A single tyrosine is the only aromatic residue in this site on Sm protein F from the BOP clade. Around it lie strands and loops with both aliphatic and polar side chains, and nearby is an acidic C-terminal tail. The binder is a nanobody of 115 residues, numbered sequentially rather than by an antibody scheme.

Target: MATVPVNPKPFLNNLTGKPVIVKLKWGMEYKGYLVSVDSYMNLQLANTEEYIDGQFSGNLGEILIRCNNVMYMRGVPEDTEIEDAE

Starting nanobody: EVQLVESGGGLVQTGDSLRLSCAASGSSLRPIEMAWFRQAPGKQRELVARVSIGNNIEYADFAKVRFTISRDTAKQTVYLQMSSLRPEDTAVYYCAVRYDYSAYWGQGTQVTVSS

Backbone model:
């Protein structure tokens, strides 16, 4: 079961402006910058790349991801915990 | 190639307002951060304000009350509204824009505030 914070909005707001990876329940991954999170927790990404099975599939630019499709979201890995503005 | 076009500077009197503009062009990506810096004669360049793609805004202490940064994402343009200007605000104001891997700087626009 995915963990559900008491209030997930602060976690998401801490990631706004930062690069993230969003994994969908359907298998694809999106790497982009988190622009905003709406009141329904839908995610707007910019400068977004799609990856399928770990391989780059295309540039999507700006997309909206419905929260019910998200398996997980994290800041850019490695090394960096997260908030690397580069 | 990314180009930055700054405008809005000039000579004004103490107490006046000015609005600086900086438009970025030449990239299909959205800017990750847009910012204003200034450099007064004999001083180091210093941050005035910055705004991220996620709309997180930071002001230098001297700017918090009198200056407002804003942007128009459709035009890739950042603004600096300066009010209650003082002679110590006299400086060259630089626009800066960062994408994933690179930052770009404008040529600067002079703001001169006479007493």
């Amino acid at each position: 079961m995915a963990t559900v914070p008491v209030n997930p909005k602060p976690f998401l707001n801490n990631l706004t402006g930062k690069p993230v990876i969003v994994k969908l329940k359907w298998g694809m991954e999106y790497k982009g910058y988190l622009v905003s999170v709406d009141s329904y927790m839908n995610l707007q990404l910019a400068n977004t790349e799609e990856y399928i099975d770990g391989q780059f599939s295309g540039n999507l630019g700006e997309i909206l991801i419905r929260c019910n499709n998200v398996m997980y979201m994290r800041g850019v890995p490695e090394d960096t915990e997260i908030e690397d503005a580069e | 190639e990314v180009q930055l076009v700054e405008s809005g500077g000039g000579l004004v009197q103490t107490g006046d307002s000015l609005r600086l503009s900086c438009a970025a062009s030449g990239s299909s990506l959205r800017p990750i951060e847009m910012a204003w810096f200034r450099q007064a004669p004999g001083k180091q360049r210093e941050l005035v304000a910055r705004v991220s793609i996620g709309n997180n805004i930071e002001y230098a202490d001297f700017a918090k009350v009198r200056f407002t940064i804003s942007r128009d994402t459709a035009k890739q343009t950042v603004y600096l509204q300066m009010s209650s200007l003082r002679p110590e605000d006299t400086a060259v104001y630089y626009c800066a824009v960062r994408y994933d891997y690179s930052a770009y700087w404008g040529q600067g626009t002079q703001v001169t505030v006479s007493s």

All structures and effects are computed, with no laboratory measurement behind them. At the start, the binder's CDR1 sets Leu29 against target Asn47 and Ile32 against target Tyr33, while Arg30 pairs with target Glu62. In CDR2, Ile53 rests on target Gly17 and Val35. Each variant is built on, and compared with, the best design so far, called the parent.

Changing Ser52 to Asn, Arg98 to Glu and Asp100 to Arg makes predicted binding weaker. In the parent, Ser52 (CDR2) grazes target Gly17, Asp100 (CDR3) grazes target Tyr33 and Asn47, and Arg98 (CDR3) has no stable partner. The variant cannot be placed reliably. Glu98 may be repelled by the acidic tail, though this is not tested alone.

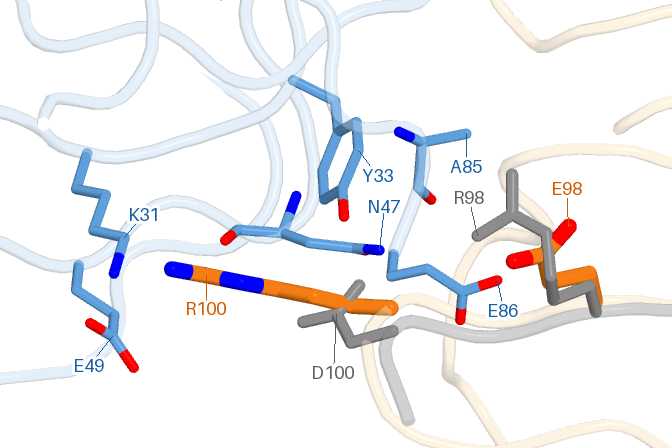
Arg98 to Glu and Asp100 to Arg, overlaid on the parent's pose near target Tyr33, Asn47 and Glu86, with old side chains gray, new ones orange and target residues blue. Each close-up shows one of several predicted models, with close polar atoms joined by dashes; a bond that most other predictions lack is treated as absent in the text.

In the model, Arg30 to His with Asp100 to Ser probably leaves affinity about the same, and the parent is kept. His30 retains the backbone hydrogen bond to target Asn47, packs on target Ala46 in place of Val35, and replaces the salt bridge to target Glu62 with a hydrogen bond, which may be an adequate substitute. Ser100 makes only glancing contacts.

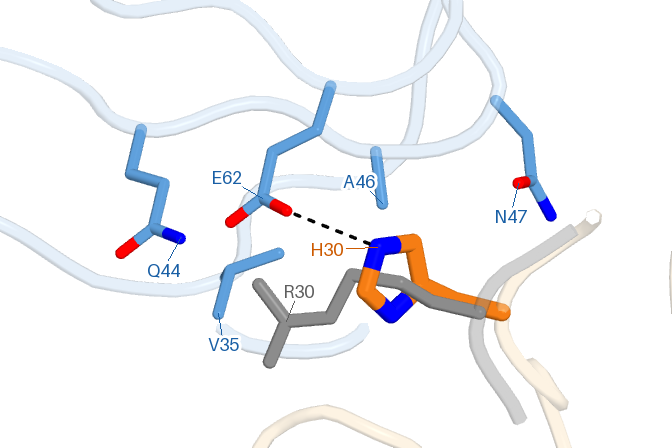
Arg30 to His beside target Val35, Ala46, Asn47 and Glu62.

The expected effect of Leu29 to Arg with Arg98 to Val is detrimental. No dependable binding mode emerges. The pair replaces the leucine lying on target Asn47 with a long charged chain and removes a positive charge from CDR3, and either could be responsible.

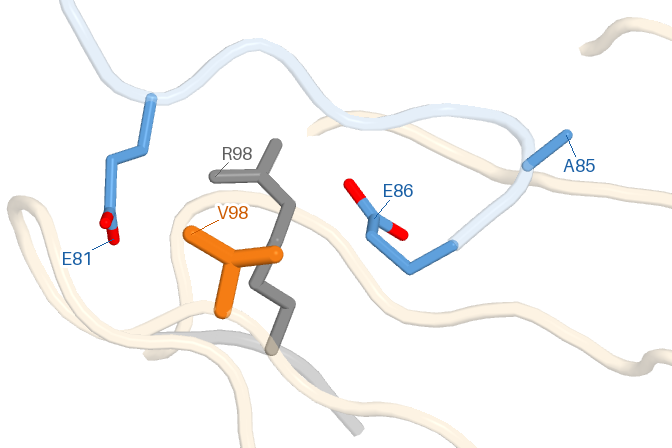
Arg98 to Val with target Glu81, Ala85 and Glu86.

With Asn56 to Ile and Arg98 to Gln, the binder is predicted to be looser than the parent, and its position is uncertain. Asn56 in CDR2 donates a hydrogen bond to the backbone of target Thr16, which an isoleucine side chain cannot do. Gln98 also gives up a charge complementary to the tail.

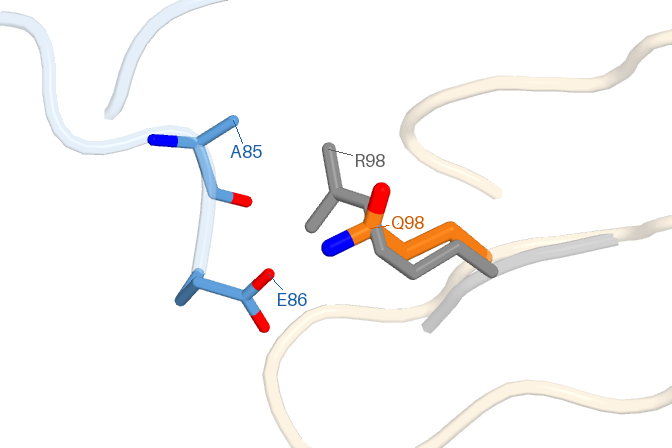
Arg98 to Gln, overlaid on the parent's pose, with target Ala85 and Glu86.

Arg30 to His with Gly54 to Arg is computed to reduce affinity, leaving no reliable pose. Since His30 is tolerated in an earlier variant, suspicion falls on Arg54. The parent's glycine, in CDR2, lies close to target Thr16, Gly17, Leu34 and Val35, where arginine may not fit.

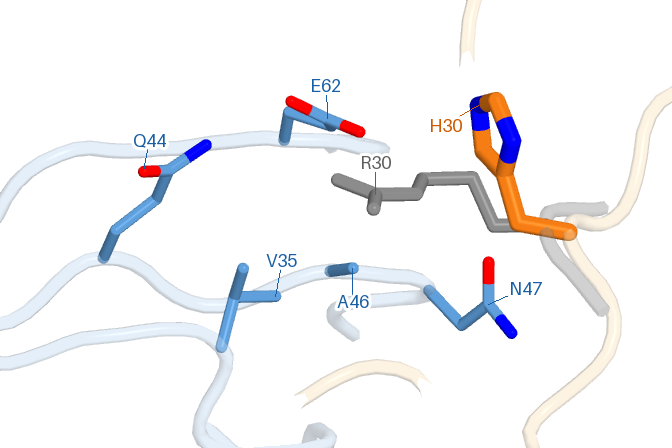
Arg30 to His, overlaid on the parent's pose, near target Asn47 and Glu62.

Changing Ser52 to His and Arg98 to Met weakens predicted binding, and the complex is poorly defined. Histidine adds a ring beside target Gly17, and methionine keeps a long chain without the charge. Neither original residue has a firm contact, so lost contacts do not explain the result.

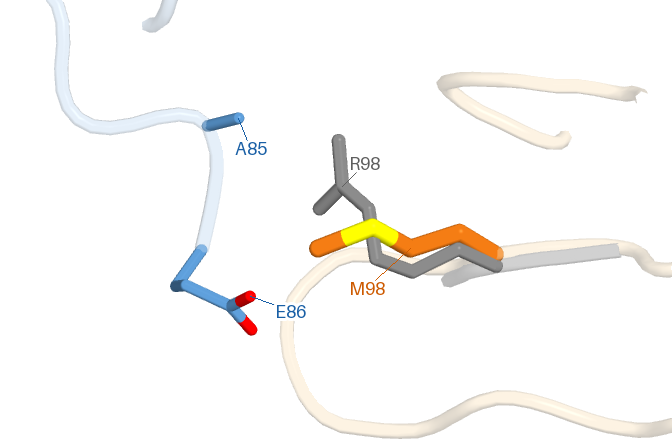
Arg98 to Met, overlaid on the parent's pose, with target Ala85 and Glu86.

According to the model, Leu29 to Gly with Arg30 to Ile probably lowers affinity. The variant finds no settled position. Glycine removes the side chain that covers target Asn47, and isoleucine offers neither a salt bridge nor a hydrogen bond to target Glu62, so CDR1 plausibly loses two supports together.

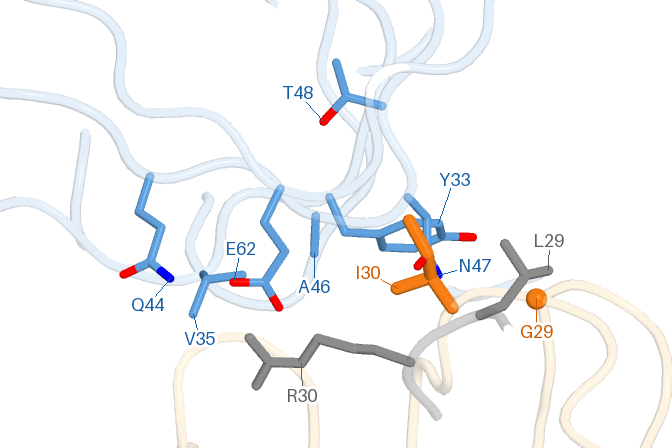
Leu29 to Gly and Arg30 to Ile, overlaid on the parent's pose, near target Val35, Asn47 and Glu62.

For Ser52 to Gly with Arg98 to Asn, the predicted effect is unfavorable, again without a trustworthy pose. Glycine may loosen CDR2 near target Gly17, and asparagine shortens and neutralizes the CDR3 side chain, but the parent's sparse contacts here offer no clear explanation.

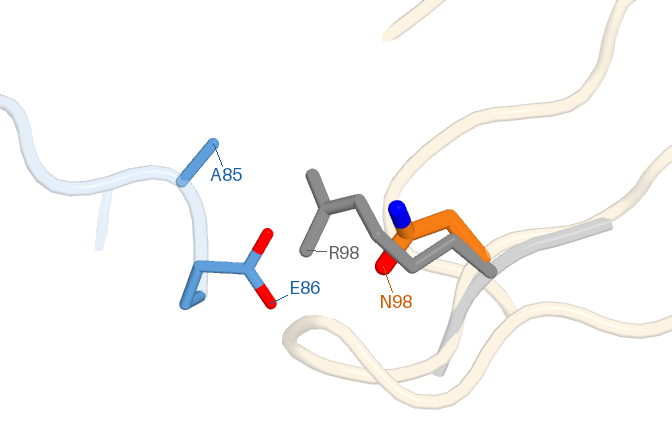
Arg98 to Asn, overlaid on the parent's pose, with target Ala85 and Glu86.

Leu29 to Tyr with Gly54 to Ser gives a binder expected to hold less tightly than the parent. Its placement is unresolved. A large ring may sit poorly on target Asn47, or a hydroxyl may be unsuitable beside target Val35.

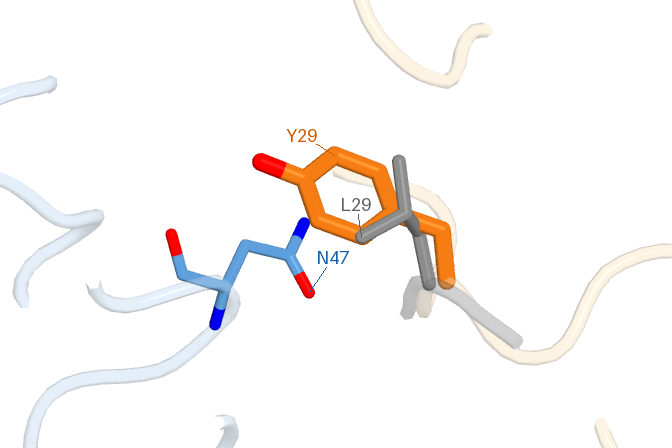
Leu29 to Tyr, overlaid on the parent's pose, beside target Asn47.

Together, Ile32 to Val, Ser52 to Thr and Arg98 to Lys are predicted to enhance affinity greatly, and this variant becomes the parent. Val32 still packs on target Tyr33, and Thr52 still skims target Gly17. Lys98, however, engages the target's tail, forming a salt bridge with Asp79, hydrogen bonding to the backbone and side chain of Thr80, and packing on Ile82. Binder Phe37 also reaches target Asp84, and binder Asp100 gains a backbone hydrogen bond to target Tyr33. Lysine's charged tip and aliphatic stem suit an acidic segment containing an isoleucine, although the gain belongs to the three changes jointly.

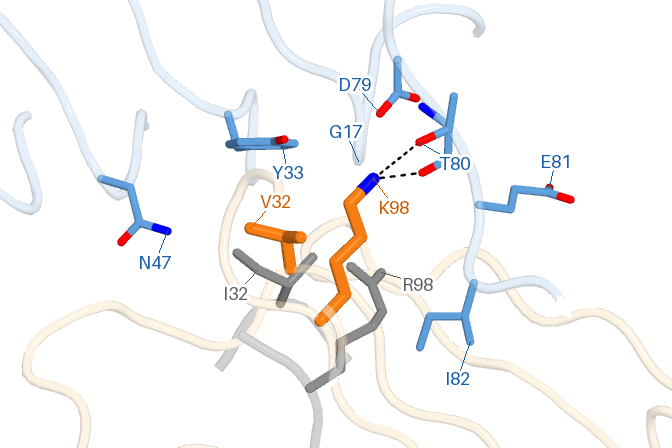
Arg98 to Lys and Ile32 to Val with target Tyr33, Asp79, Thr80 and Ile82.

Changing Gly54 to Ala and Asp100 to Asn makes modelled binding stronger, and both are carried forward. Alanine's methyl group turns light contact into packing on target Thr16 and Val35. Asp100 already packs on target Tyr33 and hydrogen bonds to target Asn47. Asn100 does both and adds a bond to that asparagine's backbone, plausibly because an amide can donate as well as accept. Binder Tyr101 gains hydrogen bonds to target Glu49 and Thr80, while binder Glu33 and Arg50 lose some tail contacts.

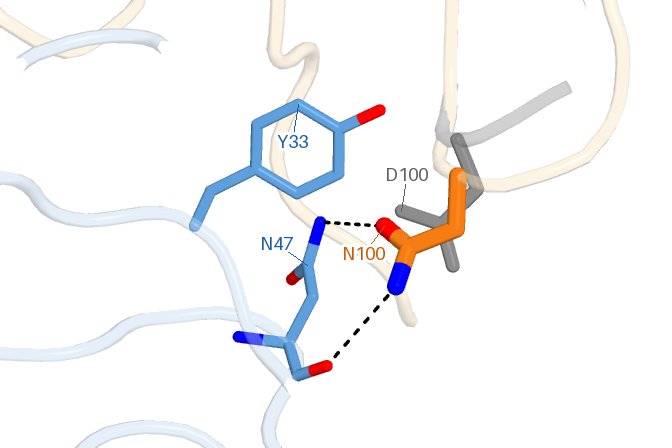
Asp100 to Asn beside target Tyr33 and Asn47.

In the model, Ala54 to Gly, Asn55 to Gly and Lys98 to Arg probably lower affinity. Gly54 gives up the methyl packing, and binder position 55 has no lasting contact either way. Arg98 does engage the tail, with a salt bridge to target Asp79 where the parent's lysine now pairs with Glu78. However, binder Asn56, Asn100 and Tyr101 each lose a hydrogen bond, so the cost may be spread across the interface.

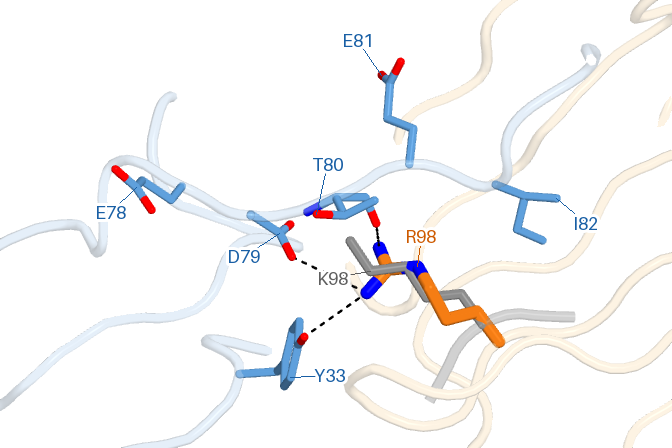
Lys98 to Arg with target Tyr33, Glu78, Asp79, Thr80 and Ile82.

The computed effect of Thr52 to Ile with Ser102 to Thr is detrimental. Ile52 packs more fully on target Gly17, while Thr102 in CDR3 loses serine's faint contact with target Thr80. Despite some new tail contacts, hydrogen bonds from binder Asn56 to target Thr16 and from binder Asn100 to the target Asn47 backbone disappear. Extra bulk at position 52 may shift the binder.

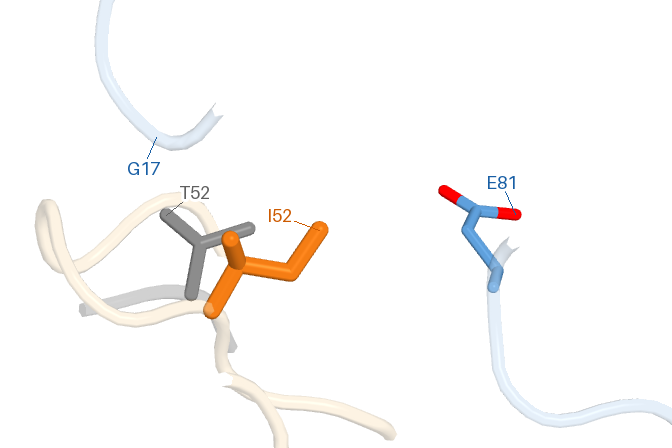
Thr52 to Ile with target Gly17 and Glu81.

With Leu29 to Ser, Ala96 to Trp and Tyr101 to Thr, predicted binding is far looser than the parent's. Ser29 only brushes target Asn47, and Thr101 loses tyrosine's hydrogen bonds to target Lys31, Glu49 and Thr80. Ala96, at the base of CDR3, packs on target Ile82, whereas Trp96 makes no consistent contact. Binder Glu33 and Phe37 also lose Ile82, suggesting that the large ring displaces the tail.

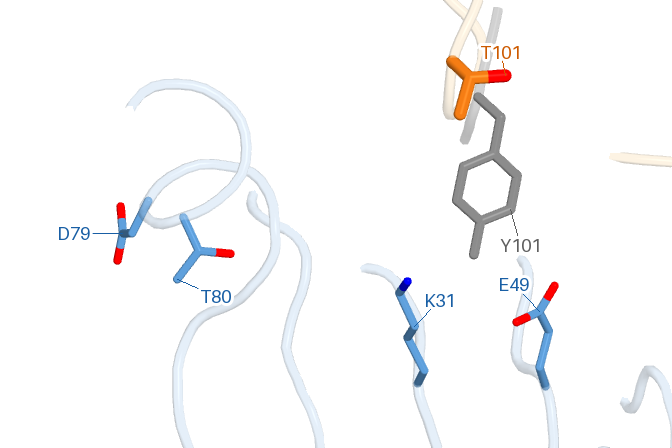
Tyr101 to Thr with target Lys31, Glu49, Asp79 and Thr80.

Arg30 to Tyr with Asn100 to Leu is predicted to reduce affinity sharply, and no credible pose remains. Tyrosine cannot form the salt bridge to target Glu62, and leucine, though similar in size to asparagine, cannot reproduce its side-chain hydrogen bonding to target Asn47. Both losses may matter.

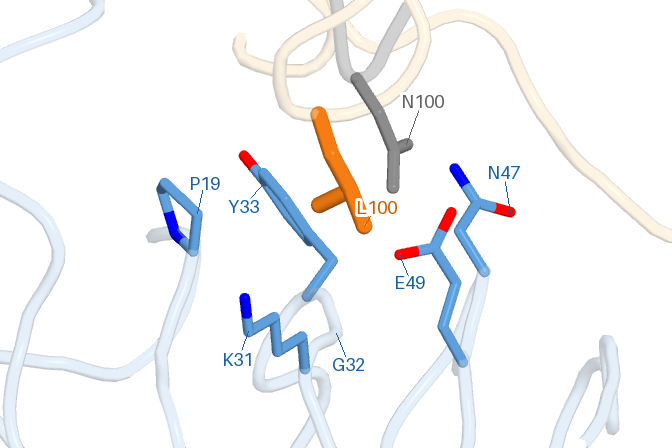
Asn100 to Leu near target Lys31, Tyr33, Asn47 and Glu49.

Changing Val32 to Ile and Tyr99 to Thr makes predicted binding much weaker, with no well-defined complex. Val32 packs on target Tyr33, which Tyr99 in CDR3 only grazes. Isoleucine packs there in the starting design, so the direct contacts explain little. Tyr99 may help to shape its loop, or the smaller valine may matter in this arrangement.

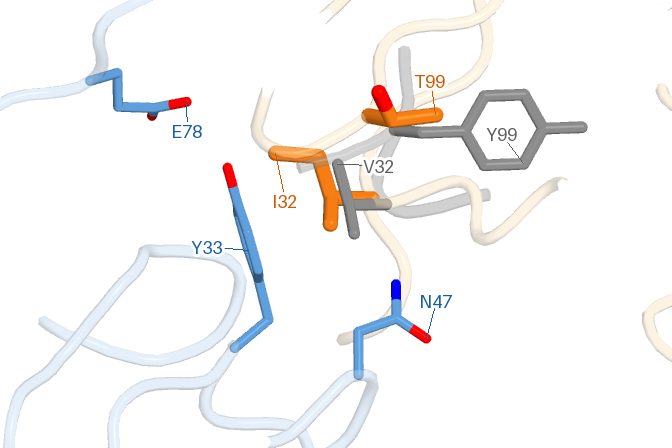
Val32 to Ile and Tyr99 to Thr, overlaid on the parent's pose, near target Tyr33, Asn47 and Glu78.

By the model's estimate, Tyr101 to Gly with Ser102 to Tyr lowers affinity greatly. Gly101 keeps the backbone hydrogen bond to target Thr80 but loses the packing on target Glu49 and the hydrogen bonds to it and to target Lys31. Tyr102 finds no regular partner, so a ring one position along apparently cannot substitute.

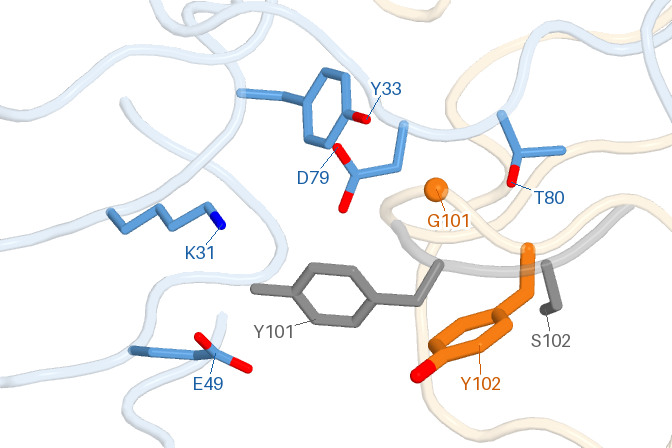
Tyr101 to Gly and Ser102 to Tyr with target Lys31, Glu49 and Thr80.

The expected effect of Leu29 to Asn with Ile53 to Val is beneficial, and both changes are kept. Asn29 still packs on target Asn47 and Val53 on target Val35, so the local contacts do not account for the gain. The differences lie at the tail, where binder Arg50 and Lys98 gain salt bridges to target Glu83 and Glu81, respectively. Binder Tyr101 trades its bond to target Thr80 for packing on target Asp79, and binder Trp105 leaves target Glu83.

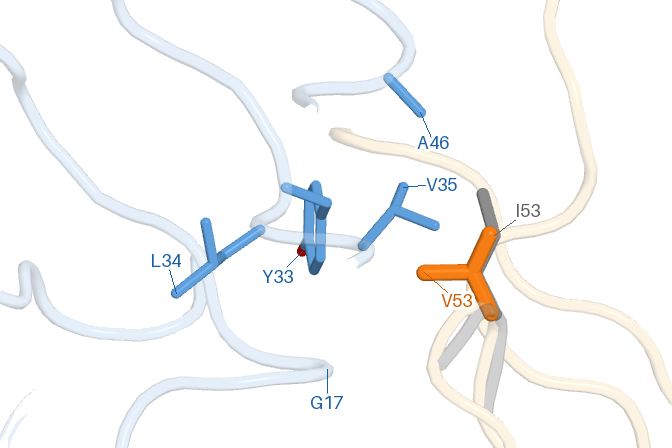
Ile53 to Val with target Gly17, Tyr33, Leu34 and Val35.

This last variant is the best overall, with a confidently modelled interface and far stronger predicted binding than the start. It carries Asn29, Val32, Thr52, Val53, Ala54, Lys98 and Asn100.

Final nanobody: EVQLVESGGGLVQTGDSLRLSCAASGSSNRPVEMAWFRQAPGKQRELVARVTVANNIEYADFAKVRFTISRDTAKQTVYLQMSSLRPEDTAVYYCAVKYNYSAYWGQGTQVTVSS

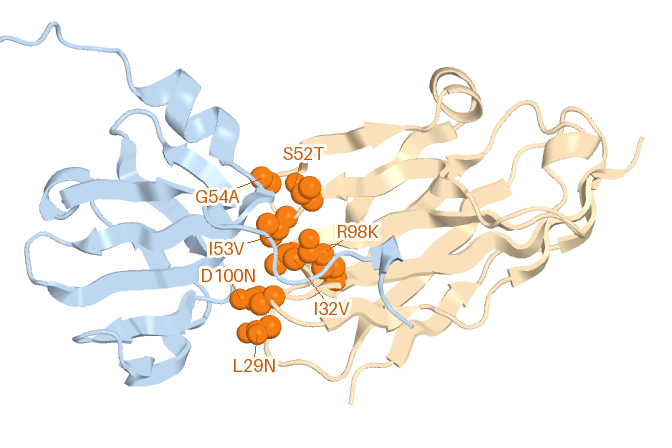
The final complex, with the target pale blue, the binder pale orange and side chains that differ from the start as orange spheres.

The predictions favor a binder that holds both the target's strands and its tail. On the strand side, binder Val32 and Asn100 pack on target Tyr33, with the amide also hydrogen bonding to target Asn47, and the small nonpolar Val53 and Ala54 cover target Val35. Target Glu62 suits a charged or hydrogen-bonding partner at binder position 30, arginine or possibly histidine, and target Glu49 suits the ring and hydroxyl of binder Tyr101. The tail favors positive charge from binder Lys98 and Arg50, with binder Phe37, Ala96, Ala103 and Trp105 gathered around target Ile82.

The predictions argue against bulky side chains at binder positions 52, 54 and 96, neutral or acidic residues at 98, leucine at 100, and removal of Tyr99 or Tyr101. Because every variant combines changes, each of these preferences is an inference.